Substitutions in an antibody Fv modelled against a Streptomyces helix-turn-helix transcriptional regulator

The starting design is an antibody Fv, made of heavy-chain (HC) and light-chain (LC) variable domains, that sits across the helices and loops of a Streptomyces helix-turn-helix transcriptional regulator. Every structure and binding outcome described here is computed, not measured.

Target sequence: MRNLRVRLPQQDDADPEREMSYDIAQQVFEERTALGLTQGELAERSGTKQPAISGIESAKKLPTLGLLLRIAAALDRRLVIRFEKIKDSE

Starting design: VH: EVQLQESGPSLVKPSQTLSLTCSVTGVSIIYFPLNWIRKFPGNKFEYMGYIIFGDKTKYNPSLKSRISFTRDTSKNQFYLKLNSVTTEDTATYYCAIGSLTIWGAGTTVTVSS VL: DVVMTQSPVSLPVSLGDQASISCRSSQSVVNSEGFTVLHWFLQKPGQSPKLLIYKASDRYSGVPDRFSGSGSGTDFTFKISRVEAEDLGVYFCFQWVQFPYTFGGGTKLEIK

Co-folded model of the target and the binder:
């Protein structure tokens, strides 16, 4: 079973929030379309409105953790967020 | 592991209210869509509706004013009430979470005098 | 409501046979984004239904590849390439496009 994982931005990213928005957008889109849900159906099941899903999938804004938890549950996924050590190149 | 278990009376008299509980272990229900489905004799399923985050509900129009769903997130349970039952409400009742990938085993309810 | 009509009602087979089940919907089960949201469930005696196929042709995780689905428009087919004993039970198609969501009447797969 796949988890919905939030990728932490690297320190050299010019816009780390935008990078996280793209990652979340891609995963939400992939999981939603895998289930055959419209954006409106996902919004309804997540207790939100279709513009919120559209904004997330277009990477225009980062969702709150509360909304992301609801989206993950509506997609039959667990949300996983971890802090990882910054690694040296080897 | 996520498990769902339906509970409630196995026999209800016509005109009474049927009350069922779905108890969930292995995951918190707070963010999941919470579904009720029933199966009549003869393998005929009916999707009854759901309750979601914020206690918002959507009901099958065939059941409209007779049905209500509630939930208690502190007990990790969600509930079905069906008013004014008739013998045509005799069925096996299932709860399910999310996109219908995890179901309870079902509980059979007979409506008869 | 979208009426889902399955045939046959009962399908007797020998182990190792191919099985084929038909499902017809009274109207399109394609949603506003172009997804065909037609699922197939198996219910074994005394058990809850299990999802096998979603979106007409996609196998759910852990489902063997001897199970397949196909179809478009309003006509859909579920196949088992070689029936095994654990495949016996009642198969249901299900549309998840128009509320209220509706099931077919079931096809019982049983030994001859």
């Amino acid at each position: 079973m796949r988890n919905l994982r939030v990728r932490l931005p690297q320190q050299d990213d010019a816009d780390p929030e935008r990078e996280m928005s793209y990652d979340i957008a891609q995963q939400v889109f992939e999981e939603r379309t895998a289930l055959g849900l419209t954006q409106g159906e996902l919004a309804e099941r997540s207790g939100t409105k279709q513009p919120a899903i559209s904004g997330i999938e277009s990477a225009k804004k980062l969702p709150t953790l509360g909304l992301l938890l609801r989206i993950a549950a509506a997609l039959d996924r667990r949300l996983v967020i971890r802090f990882e050590k910054i690694k040296d190149s080897e | 592991e996520v498990q769902l278990q339906e509970s409630g009376p196995s026999l209800v008299k016509p005109s009474q209210t049927l009350s069922l509980t779905c108890s969930v272990t292995g995951v918190s229900i707070i963010y999941f869509p919470l579904n009720w489905i029933r199966k009549f004799p003869g393998n005929k399923f009916e999707y009854m509706g759901y309750i979601i985050f914020g206690d918002k509900t959507k009901y099958n129009p065939s059941l409209k004013s007779r049905i209500s769903f509630t939930r208690d997130t502190s007990k990790n349970q969600f509930y079905l009430k069906l008013n004014s039952v008739t013998t045509e409400d005799t069925a096996t009742y299932y709860c399910a979470i999310g996109s219908l990938t995890i179901w309870g085993a079902g509980t059979t309810v007979t409506v008869s005098s | 409501d979208v009426v889902m009509t399955q045939s046959p009602v009962s399908l007797p087979v020998s182990l190792g046979d191919q099985a084929s089940i038909s499902c017809r919907s009274s109207q399109s089960v394609v949603n506003s984004e172009g997804f065909t949201v037609l699922h197939w469930f198996l219910q074994k005696p005394g058990q809850s239904p299990k999802l096998l196929i979603y979106k007409a042709s996609d196998r759910y995780s852990g489902v063997p590849d001897r199970f397949s689905g196909s179809g478009s428009g309003t006509d859909f087919t579920f196949k088992i390439s070689r029936v095994e004993a654990e495949d016996l039970g009642v198969y249901f198609c299900f549309q998840w496009v128009q509320f209220p969501y509706t099931f077919g009447g079931g096809t019982k797969l049983e030994i001859k």

Numbering is sequential along each chain rather than by an antibody scheme. Binder residues are marked HC or LC, and unmarked residues belong to the target.

The LC, chiefly through CDR-L1, covers the helix end and turn from Arg32 to Gln39. HC CDR-H2 and LC CDR-L3 meet Glu44 and Arg45 in the following helix. HC CDR-H1 lies along the helix bearing Leu69, Arg70, Ala73 and Ala74, and CDR-H3 reaches Asp76 just beyond it. The starting design is the initial running best.

(1) HC Ser99Asn is predicted to strengthen binding. The CDR-H3 serine hydrogen-bonds to the Ala74 backbone and, through its own backbone, to Asp76. Asparagine keeps these bonds and adds side-chain hydrogen bonds to Arg45 and Asp76, although HC Thr101 loses its bond to Asp76. An amide can both donate and accept hydrogen bonds, which plausibly suits a site between opposite charges. This design becomes the running best.

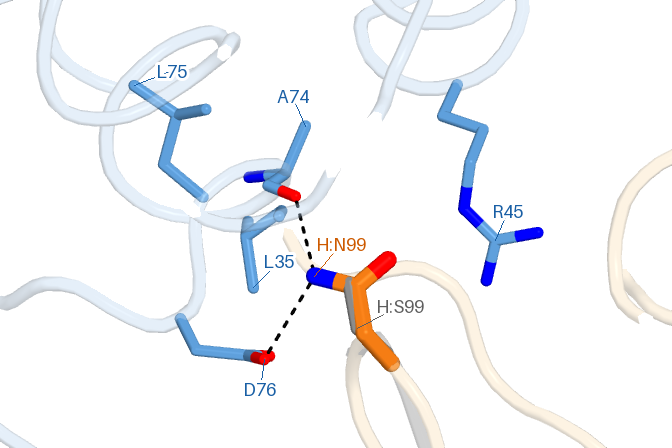
HC Ser99Asn near Arg45, Ala74 and Asp76, with the old side chain in gray, the new one in orange and target residues in blue. Throughout, dashed lines are the polar contacts of just the one model drawn; the text goes by what most predictions agree on, which may be fewer bonds.

(2) With LC Glu33Trp and LC Phe35Met, the modelled interaction gets much weaker. Tryptophan lies against Arg32, Thr38 and Gln39 but lacks the glutamate's salt bridge to Arg32 and hydrogen bond to the Gln39 backbone. Methionine keeps the phenylalanine's contacts with Thr33 and Gly36 but not Leu37. Either the lost charge or the lost ring could be responsible, and neither substitution is kept.

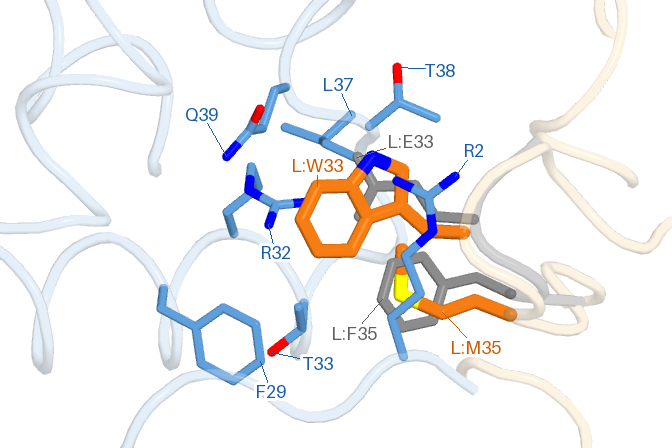
LC Glu33Trp and LC Phe35Met beside Arg32, Thr33, Leu37, Thr38 and Gln39.

(3) HC Phe32Ile together with LC Trp96Tyr is predicted to be harmless but no improvement. Isoleucine retains the contact with Ala73 and drops that with Met1. Tyrosine rests against Arg45, as tryptophan does, and adds a hydrogen bond to it, while HC Gly26 loses its backbone bond to Arg78. Gains and losses may cancel, and the running best stands.

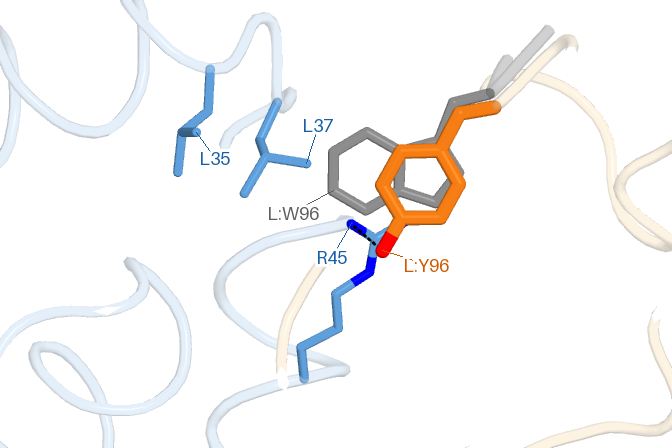
LC Trp96Tyr with Leu35, Leu37 and Arg45.

(4) HC Phe32Trp leaves predicted binding about the same. The larger ring still covers Ala73 and touches Asp76 in place of Met1. Extra aromatic surface appears to earn nothing at this CDR-H1 position, and the substitution is not kept.

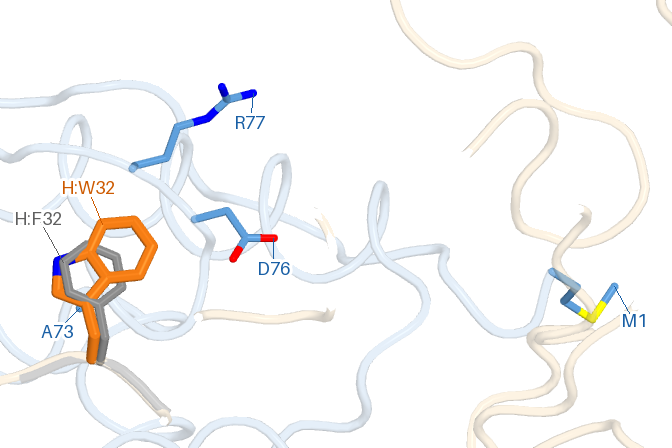
HC Phe32Trp among Met1, Ala73, Asp76 and Arg77.

(5) The pair HC Tyr31Ile and HC Asn35Tyr is computed to be unfavorable. Isoleucine preserves the contacts with Leu69 and Arg70 and also reaches Ala73. HC Asn35, however, hydrogen-bonds to Arg45, which the bulkier tyrosine only grazes. Contacts between HC Ile52 and Arg45 and between HC Gly26 and Arg78 also disappear. Disruption around Arg45 is a plausible cause, though neither substitution is tested alone. Both are dropped.

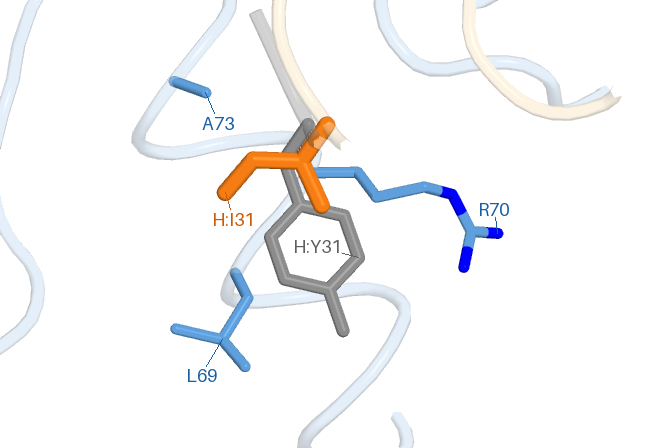
HC Tyr31Ile against Leu69, Arg70 and Ala73.

(6) Combining HC Phe32Ser with HC Thr101Ile makes little difference to the modelled interaction. Serine loses Met1 and hardly reaches Ala73, while residue 101 of the HC has only marginal contact with Asp76 as either threonine or isoleucine. The ring of HC Phe32 thus seems dispensable. The running best is unchanged.

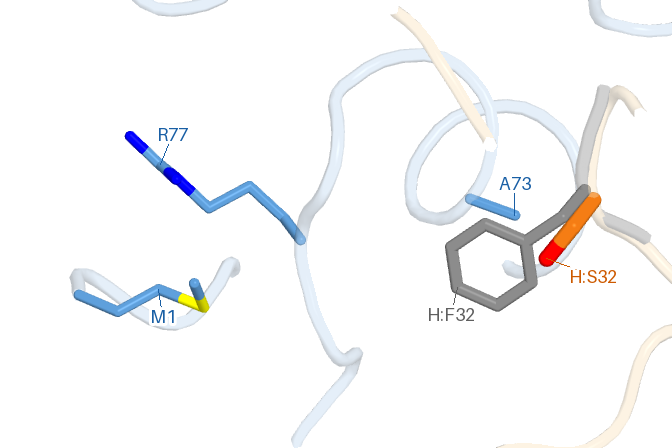
HC Phe32Ser with Met1, Ala73 and Arg77.

(7) HC Phe32Met with HC Gly98Ala is predicted to weaken binding. Methionine loses Met1 and only brushes Ala73. In CDR-H3, the glycine's backbone hydrogen bond to Arg45 gives way to a faint alanine contact with Asp76. Since other replacements of HC Phe32 are tolerated, suspicion falls on the alanine, whose methyl group may restrict the loop, but this design does not isolate it. The pair is discarded.

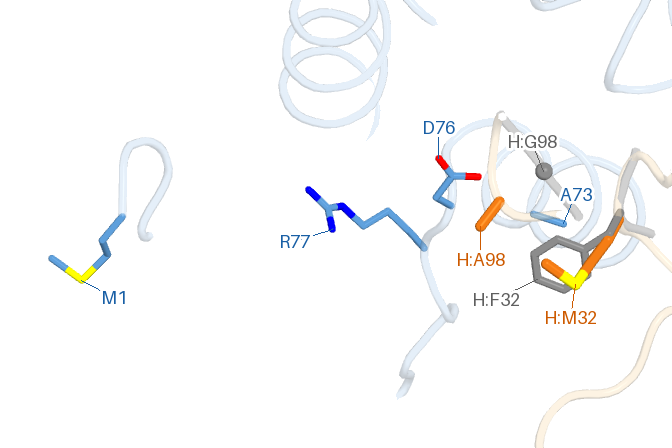
HC Phe32Met and HC Gly98Ala near Met1, Ala73, Asp76 and Arg77.

(8) LC Phe35Asp is predicted to be harmful. The CDR-L1 phenylalanine lies over Thr33, Gly36 and Leu37, whereas aspartate makes only glancing contact with the first two. LC Tyr54 settles against Ala34, but LC Lys55 loses Leu35. A short, charged side chain is probably a poor cover for this uncharged turn, so phenylalanine stays.

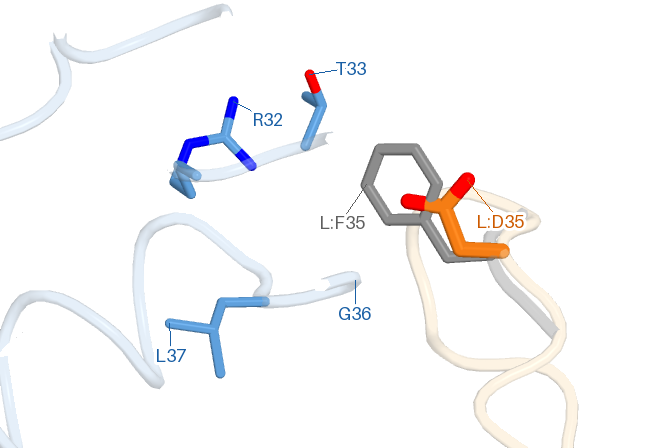
LC Phe35Asp beside Thr33, Gly36 and Leu37.

(9) The modelled interaction gets stronger with LC Tyr54Leu. This framework tyrosine makes only light contact with Ala34, and leucine makes similarly light contact with Ala34 and Leu35. Elsewhere, HC Thr101 regains its hydrogen bond to Asp76. A smaller aliphatic side chain may fit this nonpolar helix end more easily, but the direct contacts explain little of the gain. The substitution joins HC Ser99Asn in the running best.

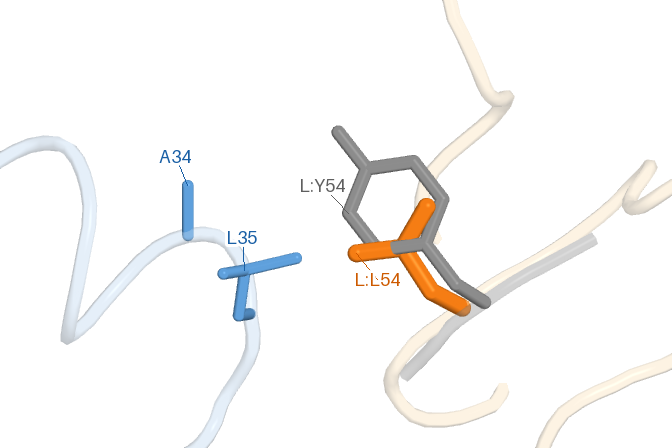
LC Tyr54Leu next to Ala34 and Leu35.

(10) LC Phe35Tyr is computed to be neutral. Tyrosine keeps a ring over Thr33 and Gly36 without the Leu37 contact. HC Tyr50 gains packing against Glu44, and HC Thr101 loses its bond to Asp76. Set beside the aspartate result, this suggests that covering the turn matters more than reaching Leu37. The substitution is not adopted.

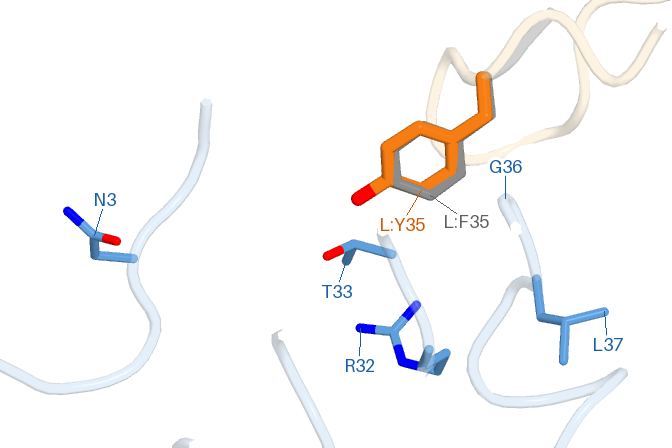
LC Phe35Tyr with Arg32, Thr33, Gly36 and Leu37.

(11) LC Ser32Tyr has no clear effect on predicted binding. Serine scarcely meets Thr38, while tyrosine both rests against it and hydrogen-bonds to it, and HC Phe32 picks up Met1. These additions bring no evident benefit, perhaps because an exposed hydrogen bond merely replaces one to water. The running best is retained.

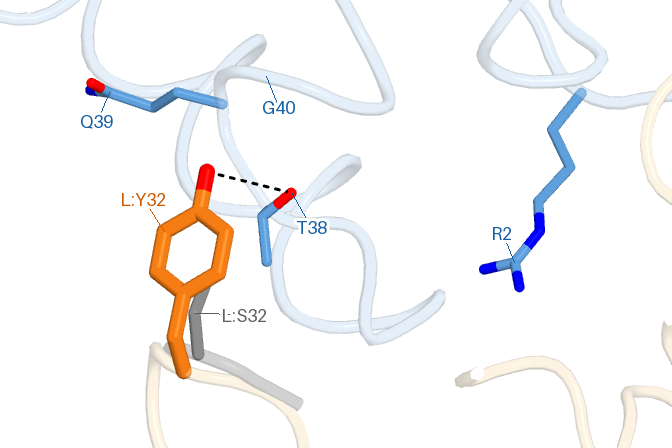
LC Ser32Tyr near Thr38, Gln39 and Gly40.

(12) HC Pro33Asp plus LC Phe35Leu is predicted to weaken binding sharply. Aspartate trades the proline's contact with Ala74 for a salt bridge to Arg45, and leucine touches Thr33 and Gly36 but not Leu37. HC Ile52 gains contact with Glu44 and HC Asn99 with Leu35, but the salt bridge between HC Lys58 and Glu44 is lost. The new charge may disturb the existing pairing, or the missing aromatic ring may be costly. Neither substitution is carried forward.

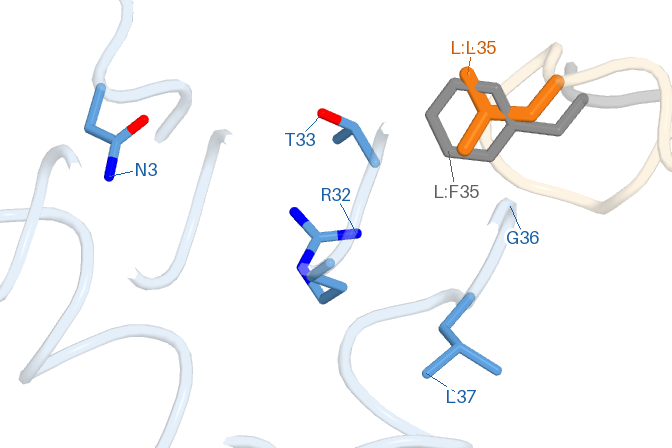
LC Phe35Leu beside Thr33, Gly36 and Leu37.

(13) HC Phe53Gly is computed to be unfavorable. The CDR-H2 phenylalanine lies against Arg70, and glycine makes no consistent contact with the target. An aromatic ring pairs well with arginine's long chain and flat, charged head, so losing that surface probably explains the result, though added loop flexibility could contribute. Phenylalanine remains.

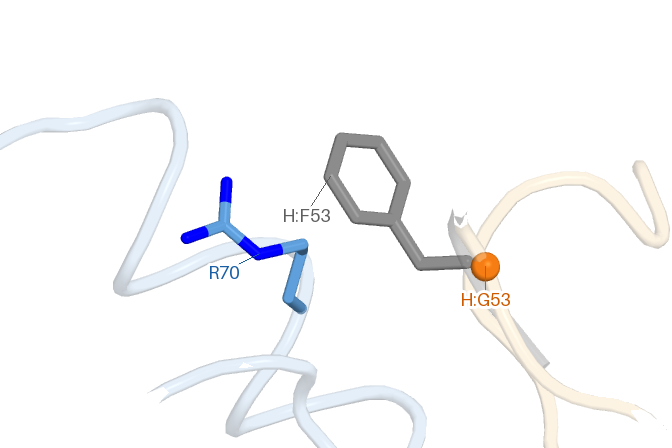
HC Phe53Gly opposite Arg70.

(14) HC Tyr50Phe with HC Ile52Val is predicted to be helpful. Phenylalanine replaces the tyrosine's hydrogen bond to Glu44 with packing, and valine maintains the isoleucine's contact with Arg45. In addition, HC Lys56 hydrogen-bonds to the Gly47 backbone, HC Lys58 lies closer along Glu44, and LC Leu54 rests against Leu35. Trimming both side chains may let CDR-H2 seat more snugly, although their contributions cannot be separated. Both enter the running best.

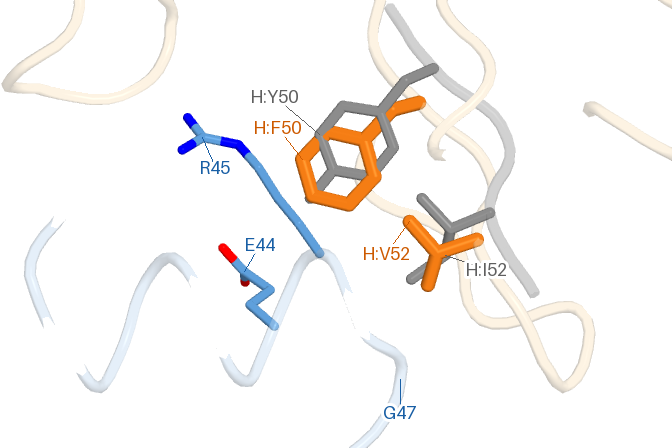
HC Tyr50Phe and HC Ile52Val with Glu44, Arg45 and Gly47.

(15) With HC Phe53Ile and LC Phe35Ile, predicted binding falls steeply. Each isoleucine keeps the partners of the ring it replaces: Arg70 for the HC, Thr33 and Gly36 for the LC. However, LC Leu54 and LC Lys55 both lose Leu35. Branched side chains may reproduce a flat ring's contacts without its fit, but the penalty cannot be assigned to either site. The running best stands.

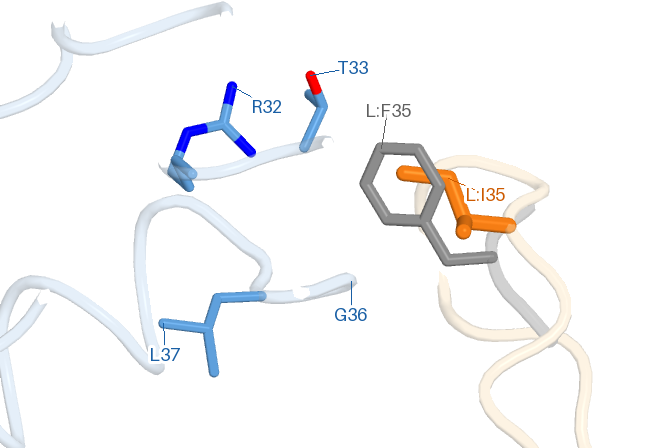
LC Phe35Ile near Thr33, Gly36 and Leu37.

(16) HC Phe32His is predicted to be harmless, with no gain. Histidine touches Ala73 just as phenylalanine does. Acceptance of a smaller, more polar ring again suggests that this position demands little, and the substitution is not kept.

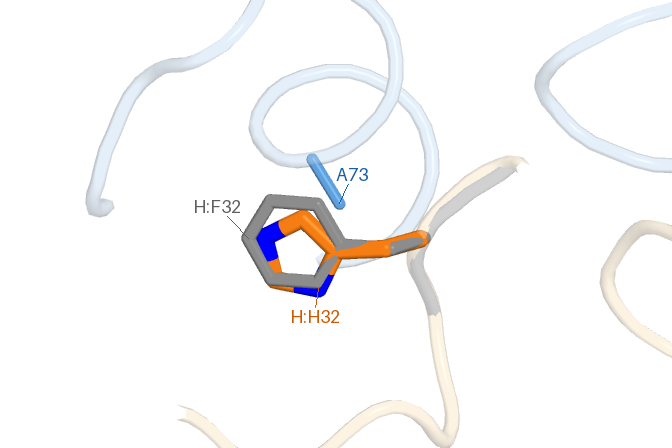
HC Phe32His beside Ala73.

(17) HC Phe50Lys makes the modelled interaction weaker. Lysine exchanges packing against Glu44 for a salt bridge, but it also brings a positive charge close to Arg45, and HC Lys58 loses its packing against Glu44. Repulsion and lost packing probably outweigh the new ion pair, so phenylalanine is retained.

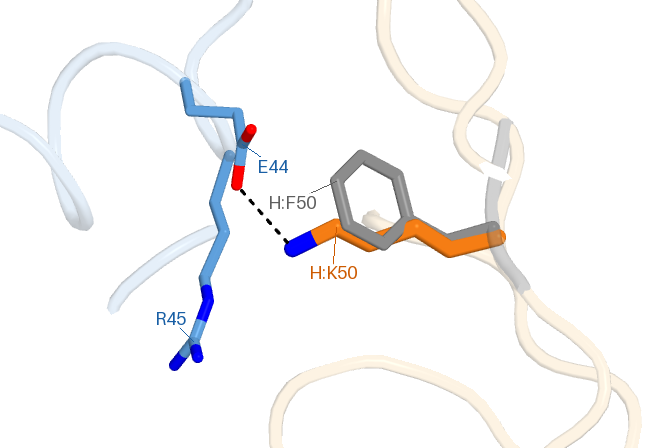
HC Phe50Lys with Glu44 and Arg45.

The best design overall is design 14, which carries HC Tyr50Phe, HC Ile52Val, HC Ser99Asn and LC Tyr54Leu. It is predicted to bind much more strongly than the starting design, and its interface is modelled with confidence.

Final design: VH: EVQLQESGPSLVKPSQTLSLTCSVTGVSIIYFPLNWIRKFPGNKFEYMGFIVFGDKTKYNPSLKSRISFTRDTSKNQFYLKLNSVTTEDTATYYCAIGNLTIWGAGTTVTVSS VL: DVVMTQSPVSLPVSLGDQASISCRSSQSVVNSEGFTVLHWFLQKPGQSPKLLILKASDRYSGVPDRFSGSGSGTDFTFKISRVEAEDLGVYFCFQWVQFPYTFGGGTKLEIK

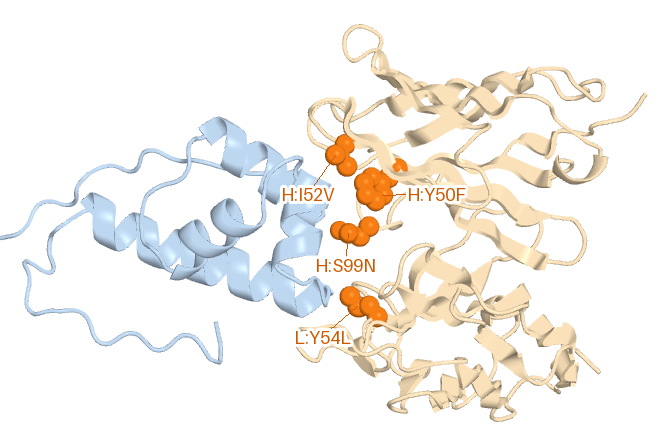
The whole final complex, with the target in pale blue, the binder in pale orange and side chains that differ from the start as orange spheres.

On the LC side, the predictions favor an aromatic ring, phenylalanine or tyrosine, at LC 35 over Thr33 and Gly36. Aspartate there is unfavorable, and every design with methionine, leucine or isoleucine fares much worse, though each includes a second substitution. Leucine is preferred to tyrosine at LC 54, beside Leu35. The best design also retains the salt bridge from LC Glu33 to Arg32 and the contacts of LC Lys55 along Thr33 to Gly36.

On the HC side, the predictions favor asparagine at HC 99 for hydrogen bonds to Ala74 and Asp76, and phenylalanine at HC 53 against Arg70. At Glu44 and Arg45, they favor the nonpolar pair HC Phe50 and HC Val52, with HC Lys58 supplying the salt bridge. They argue against lysine at HC 50 and, less certainly, against aspartate at HC 33 or larger residues in place of HC Asn35 and HC Gly98. HC 32 appears tolerant of varied side chains, and extra contact from LC 32 brings no predicted benefit.